Substitutions in a nanobody against a glutaredoxin family protein

Target, a glutaredoxin family protein from a Planctomycetota bacterium: MKVLLYTRRGCHLCERVEEMLAFHAPTAVTMDVGTSPDLEHLFGTRVPVLEVNGRIAAEGQIDEQELLWHLGRPGTGAPTETKT

Starting nanobody, numbered sequentially along the chain: EVQLVESGGGLVEAGGSLRLSCVASGLTSSHNVMAWFRQVPGQEREFVSHIESGGGKTYYADSVKGRFTISRDNAKNAMYLQMNELKPDDTAVYYCAALSTDWGYYGTVTIQMFWGQGTQVTVSS

Predicted complex (target, then binder):
Amino acid sequence: MKVLLYTRRGCHLCERVEEMLAFHAPTAVTMDVGTSPDLEHLFGTRVPVLEVNGRIAAEGQIDEQELLWHLGRPGTGAPTETKT
Amino acid sequence: EVQLVESGGGLVEAGGSLRLSCVASGLTSSHNVMAWFRQVPGQEREFVSHIESGGGKTYYADSVKGRFTISRDNAKNAMYLQMNELKPDDTAVYYCAALSTDWGYYGTVTIQMFWGQGTQVTVSS
């Protein structure tokens, strides 16, 4: 599983997702969008942006239930509360 | 080698429409985000719109929202920008861009942004 988080220094929402990833997906990679003007233009106002297996899966306020859903394999249990 | 080729630019009167195309070759990652940026000489490159692969999620800069529509044909590795209600302020060189993520062993990742050569859009008043 390939997990990448676009992040920014000083971003509190990013810090929460980084902490959750450190526990649930410790091999996840982070990329500070501030190191690249192009990444900043694309993602800078949207961080944190979560990429899983080459696809953008979630952004902004990402709670633990949503994170675990995206980290799960096809066929893992859905969240206990369905959100449409 | 990744190459992005834009087409469809030109001269158009205000209120008119243009459709830009971008065809990508060599883009082998299943992940790619394709985007349109534009640049007026002497100014920073400005984000216009992007479209994600997979889900087809779209994003637009406020200045073009409601007038521009981005779309994508994943089978052809092509992206399009339908530009309606064009204004003189839309005059710029429009660039196609693609974000590629390349994963190596041991969790290494290379993130690259590829750019086309640009296509001129000129909107006369």

All structures and binding outcomes described here were predicted by computation, and none came from an assay.

1. For the binder carrying Tyr59Trp and Ile111Phe, predicted association was disfavored relative to the incumbent, the best design so far. In CDR2, Tyr59 had hydrogen-bonded to and packed against target Arg46 and Glu59. In CDR3, Ile111 had rested on target Leu4, Tyr6 and Met31. Either larger side chain may have fitted poorly, but the variant could not be placed reliably.

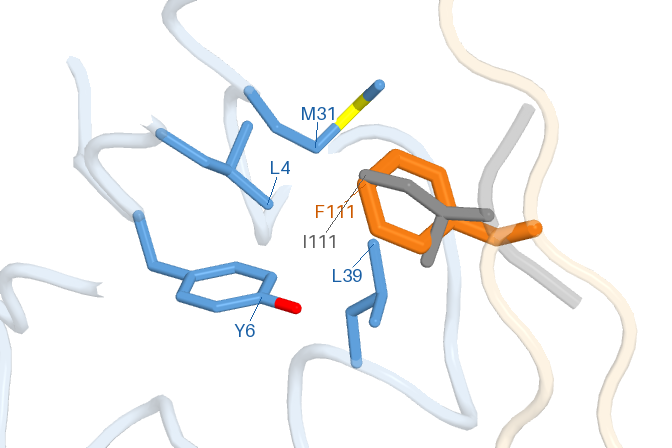
Ile111Phe near target Leu4, Tyr6, Met31 and Leu39, with the old side chain gray, the new one orange and target residues blue. The close-ups each come from a single predicted structure, whose polar contacts are dashed; some don't hold up in repeat predictions, and the text doesn't count them.

2. The Ile111Asn variant was predicted to bind more weakly than the incumbent. Its position on the target was uncertain, but the isoleucine had covered a largely nonpolar patch of the target's strands. A polar amide would probably be costly to bury there.

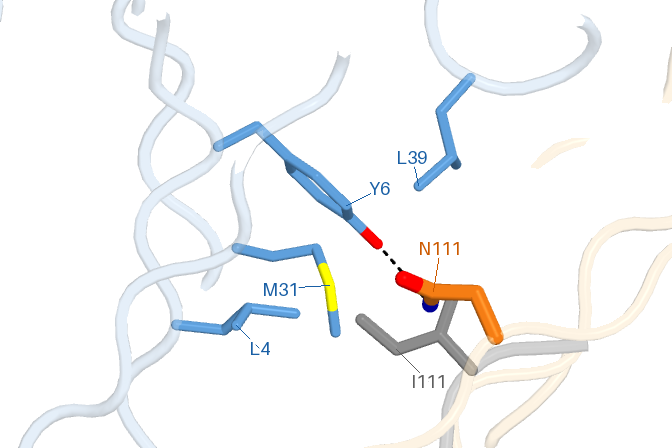
Ile111Asn near target Leu4, Tyr6, Met31 and Leu39.

3. Tyr59Val with Val109Asn seemed to diminish predicted affinity sharply. Valine could not supply the tyrosine's hydrogen bonds, while asparagine put a polar group where CDR3 had packed against target Val29. Either could have hurt, and no dependable model of the complex emerged.

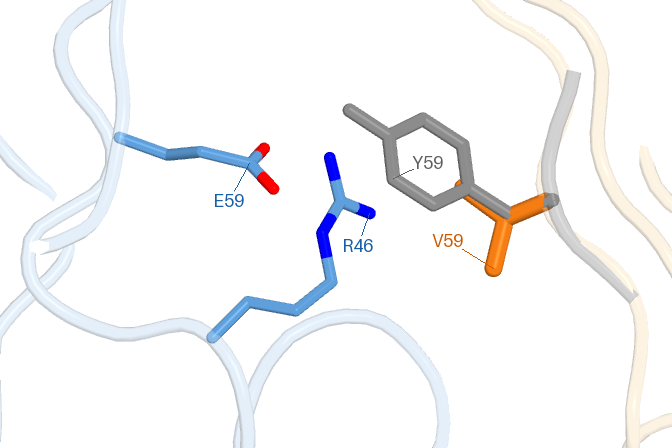
Tyr59Val near target Arg46 and Glu59, with the variant superimposed on the earlier design's pose.

4. With Trp103Ile on the binder, computed binding went down against the incumbent. This CDR3 tryptophan had spread across target Lys2, Val3, Leu4 and Val29. The new contacts were unresolved, but isoleucine, although also hydrophobic, was probably too small to cover that surface.

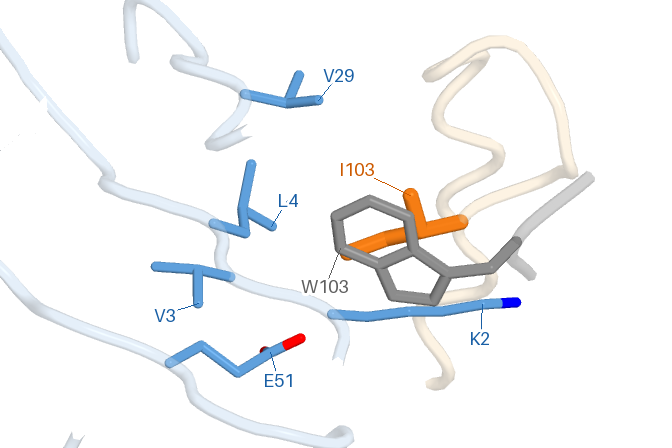
Trp103Ile near target Lys2, Val3, Leu4, Val29 and Glu51.

5. Incorporating Asn32Gln and Leu99Glu reduced predicted affinity. Asn32 in CDR1 had only grazed target Gly54, whereas Leu99 in CDR3 had nestled against the target's helical Leu39, Leu42 and Phe43. A charge in that greasy patch was a plausible cause, though the substitutions were not separated and the binding mode was unclear.

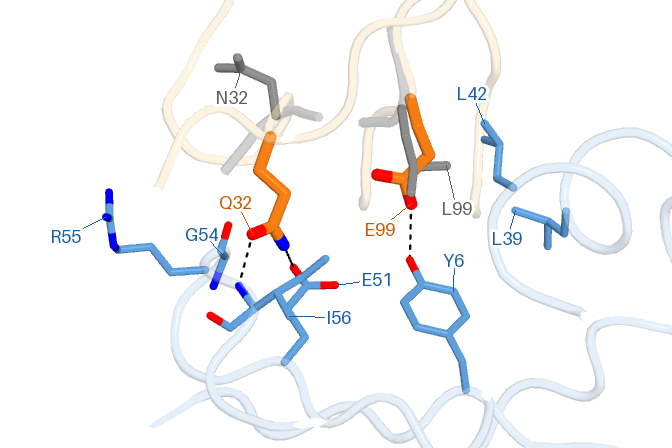
Leu99Glu and Asn32Gln near target Leu39, Leu42, Glu51 and Gly54.

6. For the binder carrying Ser30Leu and Glu52Leu, modelled association was less favorable than for the incumbent. Ser30 in CDR1 had made no lasting contact, and Glu52 in CDR2 had leaned on target Ile56. Leucine might have been expected to suit that neighbor, so the old contacts did not explain the loss, and no new ones could be trusted.

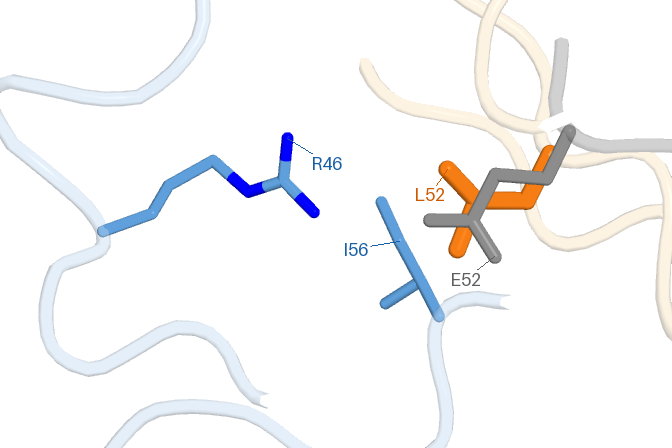
Glu52Leu near target Arg46 and Ile56.

7. The Glu52Met variant was predicted to bind far more weakly than the incumbent. It too lacked a reliable pose, but this time position 52 had changed alone. Since methionine can also pack against isoleucine, the result suggested that the glutamate's charge mattered, perhaps because target Arg46 lay nearby.

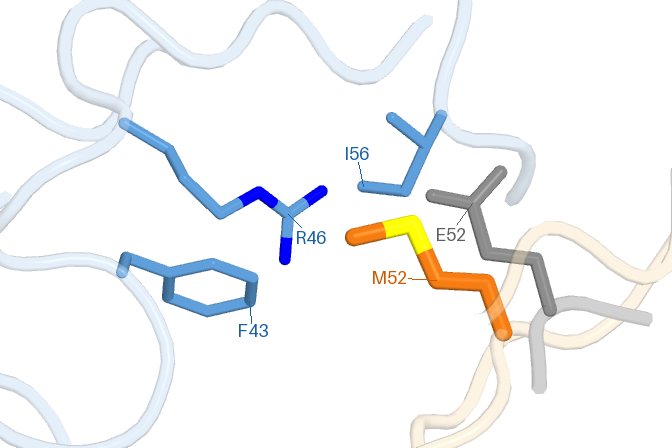
Glu52Met near target Phe43, Arg46 and Ile56.

8. His31Trp seemed to enhance predicted affinity, and this variant became the incumbent. The CDR1 histidine had packed against target Gly54, which the tryptophan merely brushed. Elsewhere, binder Lys57 gained a salt bridge to target Glu59. The binder also lost packing from Tyr59 to target Glu59 and from Leu99 to target Leu42, along with Trp115's hydrogen bond to target Asp38. These mixed shifts did not clearly explain the gain.

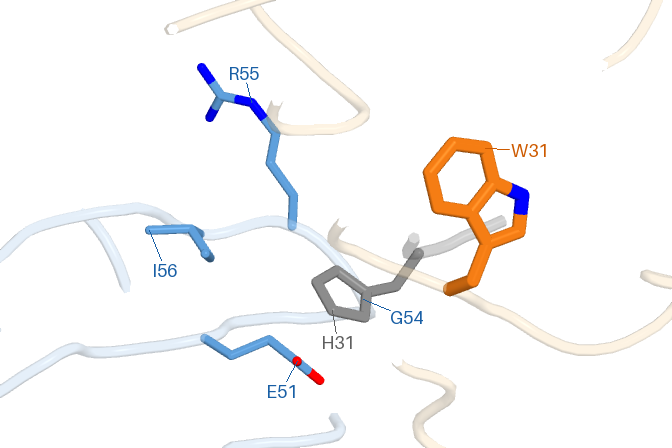
His31Trp near target Glu51, Gly54, Arg55 and Ile56.

9. With Asn32Val on the binder, computed binding went up, and the substitution was carried forward alongside Trp31. In the incumbent, Asn32 had hydrogen-bonded to target Glu51. Valine instead packed against both Glu51 and Ile56 of the target. A compact nonpolar contact was apparently worth more than an exposed hydrogen bond, which has to compete with water.

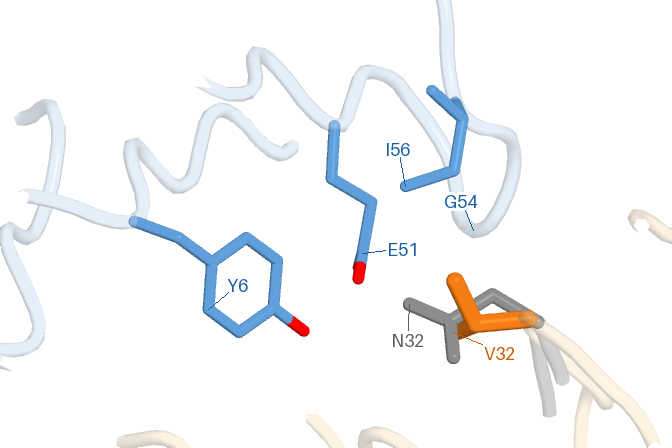
Asn32Val near target Tyr6, Glu51, Gly54 and Ile56.

10. Incorporating Tyr59Asn and Leu99Val greatly reduced predicted affinity. Asn59 lost the hydrogen bonds to target Arg46 and Glu59 and hardly reached Arg46. Val99 only skimmed target Leu42, where leucine had also engaged Leu39 and Phe43. Both replacements looked too short, and new packing by binder His50 on target Arg46 and binder Ile111 on target Tyr6 did not compensate.

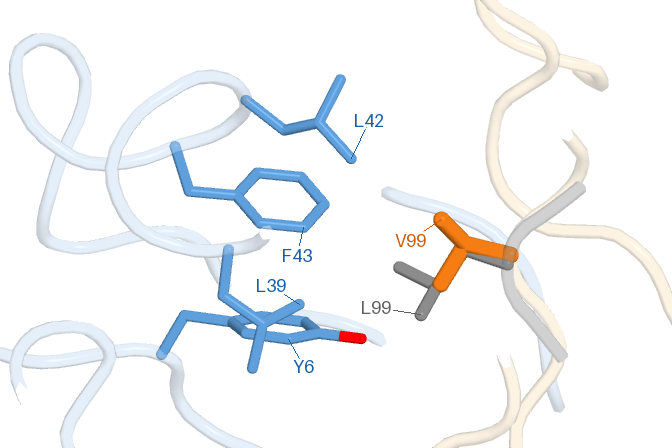
Leu99Val near target Tyr6, Leu39, Leu42 and Phe43.

11. For the binder carrying Gly54Ala, predicted association was about on par with the incumbent. The added methyl group in CDR2 turned a glancing contact with target Arg55 into packing. That small addition brought no clear benefit, and glycine was retained.

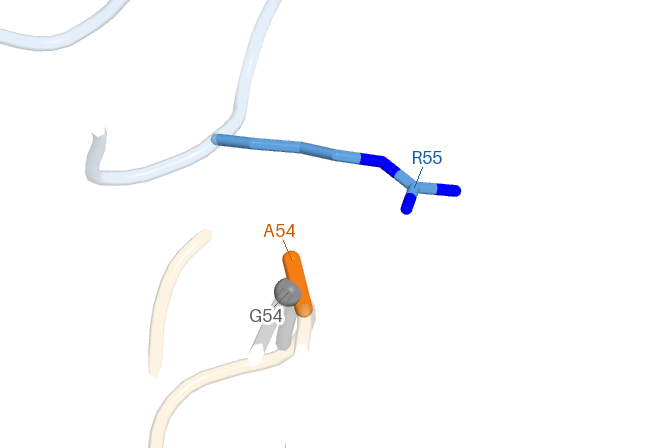
Binder Gly54Ala near target Arg55.

12. The Thr101Arg variant was predicted to bind much more weakly than the incumbent. The CDR3 threonine had hydrogen-bonded to and packed against target Glu51; arginine kept the packing and formed a salt bridge. However, binder Val32, Val33 and Ile111 lost their packing on target Glu51, Phe43 and Leu4, respectively. The long side chain probably disturbed the surrounding fit by more than the charge pair repaid.

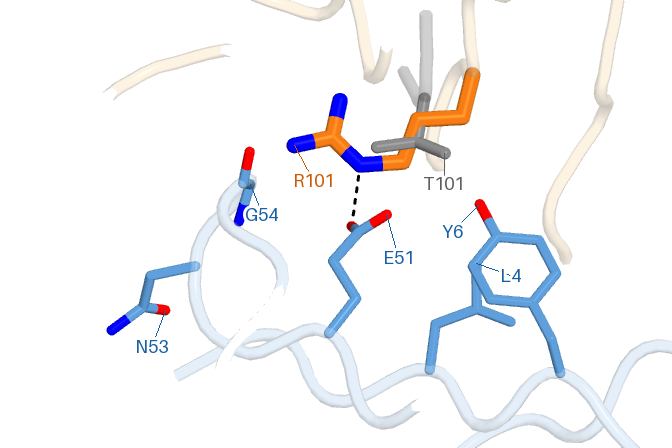
Thr101Arg near target Leu4, Tyr6, Glu51, Asn53 and Gly54.

13. Val32Gly with Leu99Val seemed to diminish predicted affinity severely. Gly32 gave up the packing on target Glu51 and Ile56 and scarcely met target Gly54. Val99 held target Leu42 but lost Leu39 and Phe43. Binder His50, Tyr59 and Ile111 gained some packing, yet the lost nonpolar surface apparently weighed more. The cost could not be divided between the two substitutions.

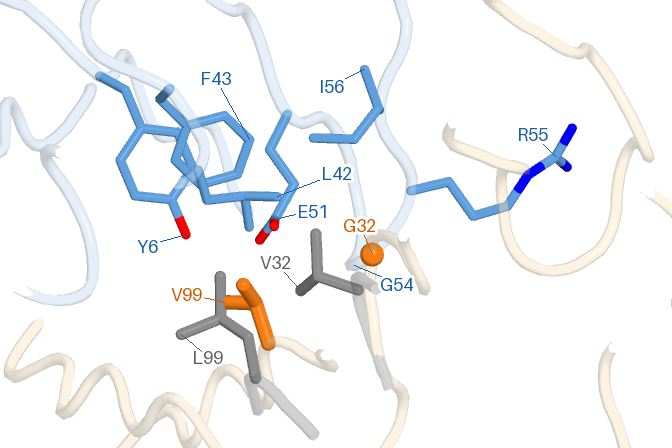
Leu99Val and Val32Gly near target Leu42, Phe43, Glu51 and Ile56.

14. With Ser30Asn on the binder, computed binding stayed roughly flat, and the incumbent stood. Serine had made only faint contact with target Gly54, and asparagine made none that persisted. Exchanging small polar residues at the rim of the interface appeared to matter little.

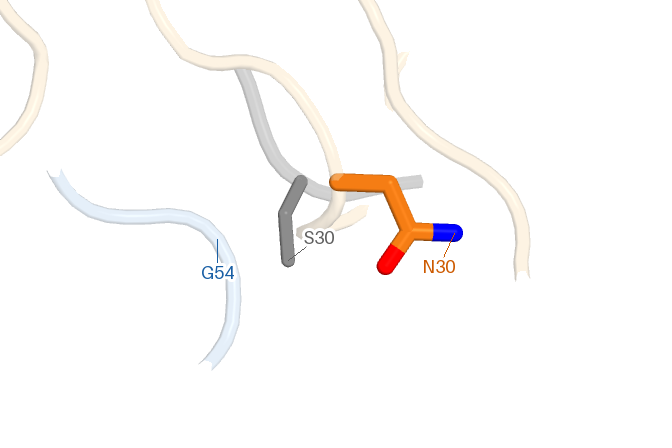
Ser30Asn near target Gly54.

15. Incorporating Glu52Asn and Ser53Phe reduced predicted affinity. In the incumbent, Glu52 formed a salt bridge with target Arg46, despite lying near the like-charged target Glu59. Asn52 kept the packing on target Ile56 but lost the bridge, while Phe53 only grazed target Arg55. Binder His50 and Tyr59 gained packing, to no net benefit. The lost charge was the likelier cause, consistent with the leucine and methionine variants at position 52.

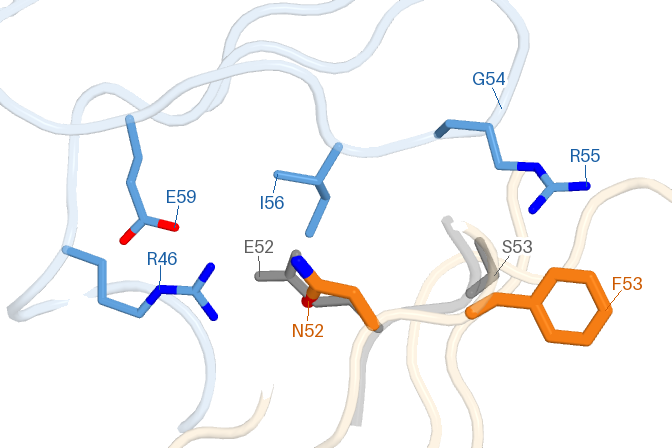
Glu52Asn and Ser53Phe near target Arg46, Arg55, Ile56 and Glu59.

16. For the binder carrying Ser53Ile and Gly55Asn, predicted association was favored over the incumbent, and both CDR2 substitutions were kept. Ile53, like the serine before it, had only marginal contact with target Arg55. Asn55 hydrogen-bonded to the backbone of target Ile56, where glycine had made no steady contact. That bond to a strand offered a reasonable explanation, although neither substitution was tried alone.

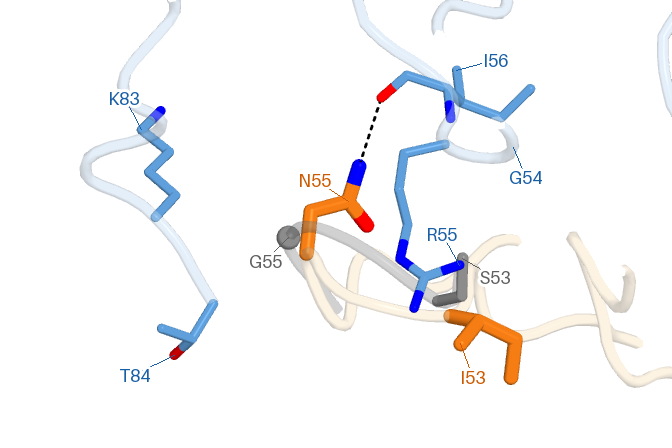
Ser53Ile and Gly55Asn near target Gly54, Arg55 and Ile56.

The best design overall combined His31Trp, Asn32Val, Ser53Ile and Gly55Asn. It was predicted to bind far better than the starting nanobody, through a confidently modelled interface.

Final nanobody: EVQLVESGGGLVEAGGSLRLSCVASGLTSSWVVMAWFRQVPGQEREFVSHIEIGNGKTYYADSVKGRFTISRDNAKNAMYLQMNELKPDDTAVYYCAALSTDWGYYGTVTIQMFWGQGTQVTVSS

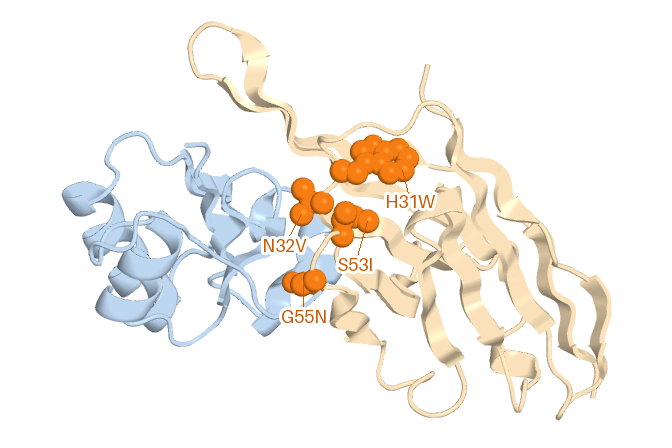
The final complex, with the target pale blue, the binder pale orange and side chains that differ from the start as orange spheres.

Against this target, the predictions favored close nonpolar packing from CDR3. Binder Leu99 covered the target's helical Leu39, Leu42 and Phe43, while a broad aromatic at 103 and aliphatic side chains at 109 and 111 covered the strand surface around target Leu4, Val29 and Met31. Binder Phe37, Phe47 and Met113 added packing on target Leu42, and binder Arg45 paired with target Asp38, though these positions were never varied.

Among polar residues, the predictions favored an acid at binder position 52 facing target Arg46, and a tyrosine at 59 reaching target Arg46 and Glu59, although that tyrosine was only replaced in double variants. Beside target Glu51, they favored compact side chains: valine at 32 and threonine at 101. Trp31 helped for unclear reasons, and Asn55, introduced with Ile53, added a bond to the target backbone. Binder positions 30 and 54 tolerated small changes.

The changes to avoid, by these predictions, were shrinking the hydrophobic anchors or making them polar, neutralizing Glu52, and forcing a long charged side chain into position 101 at the expense of neighboring contacts.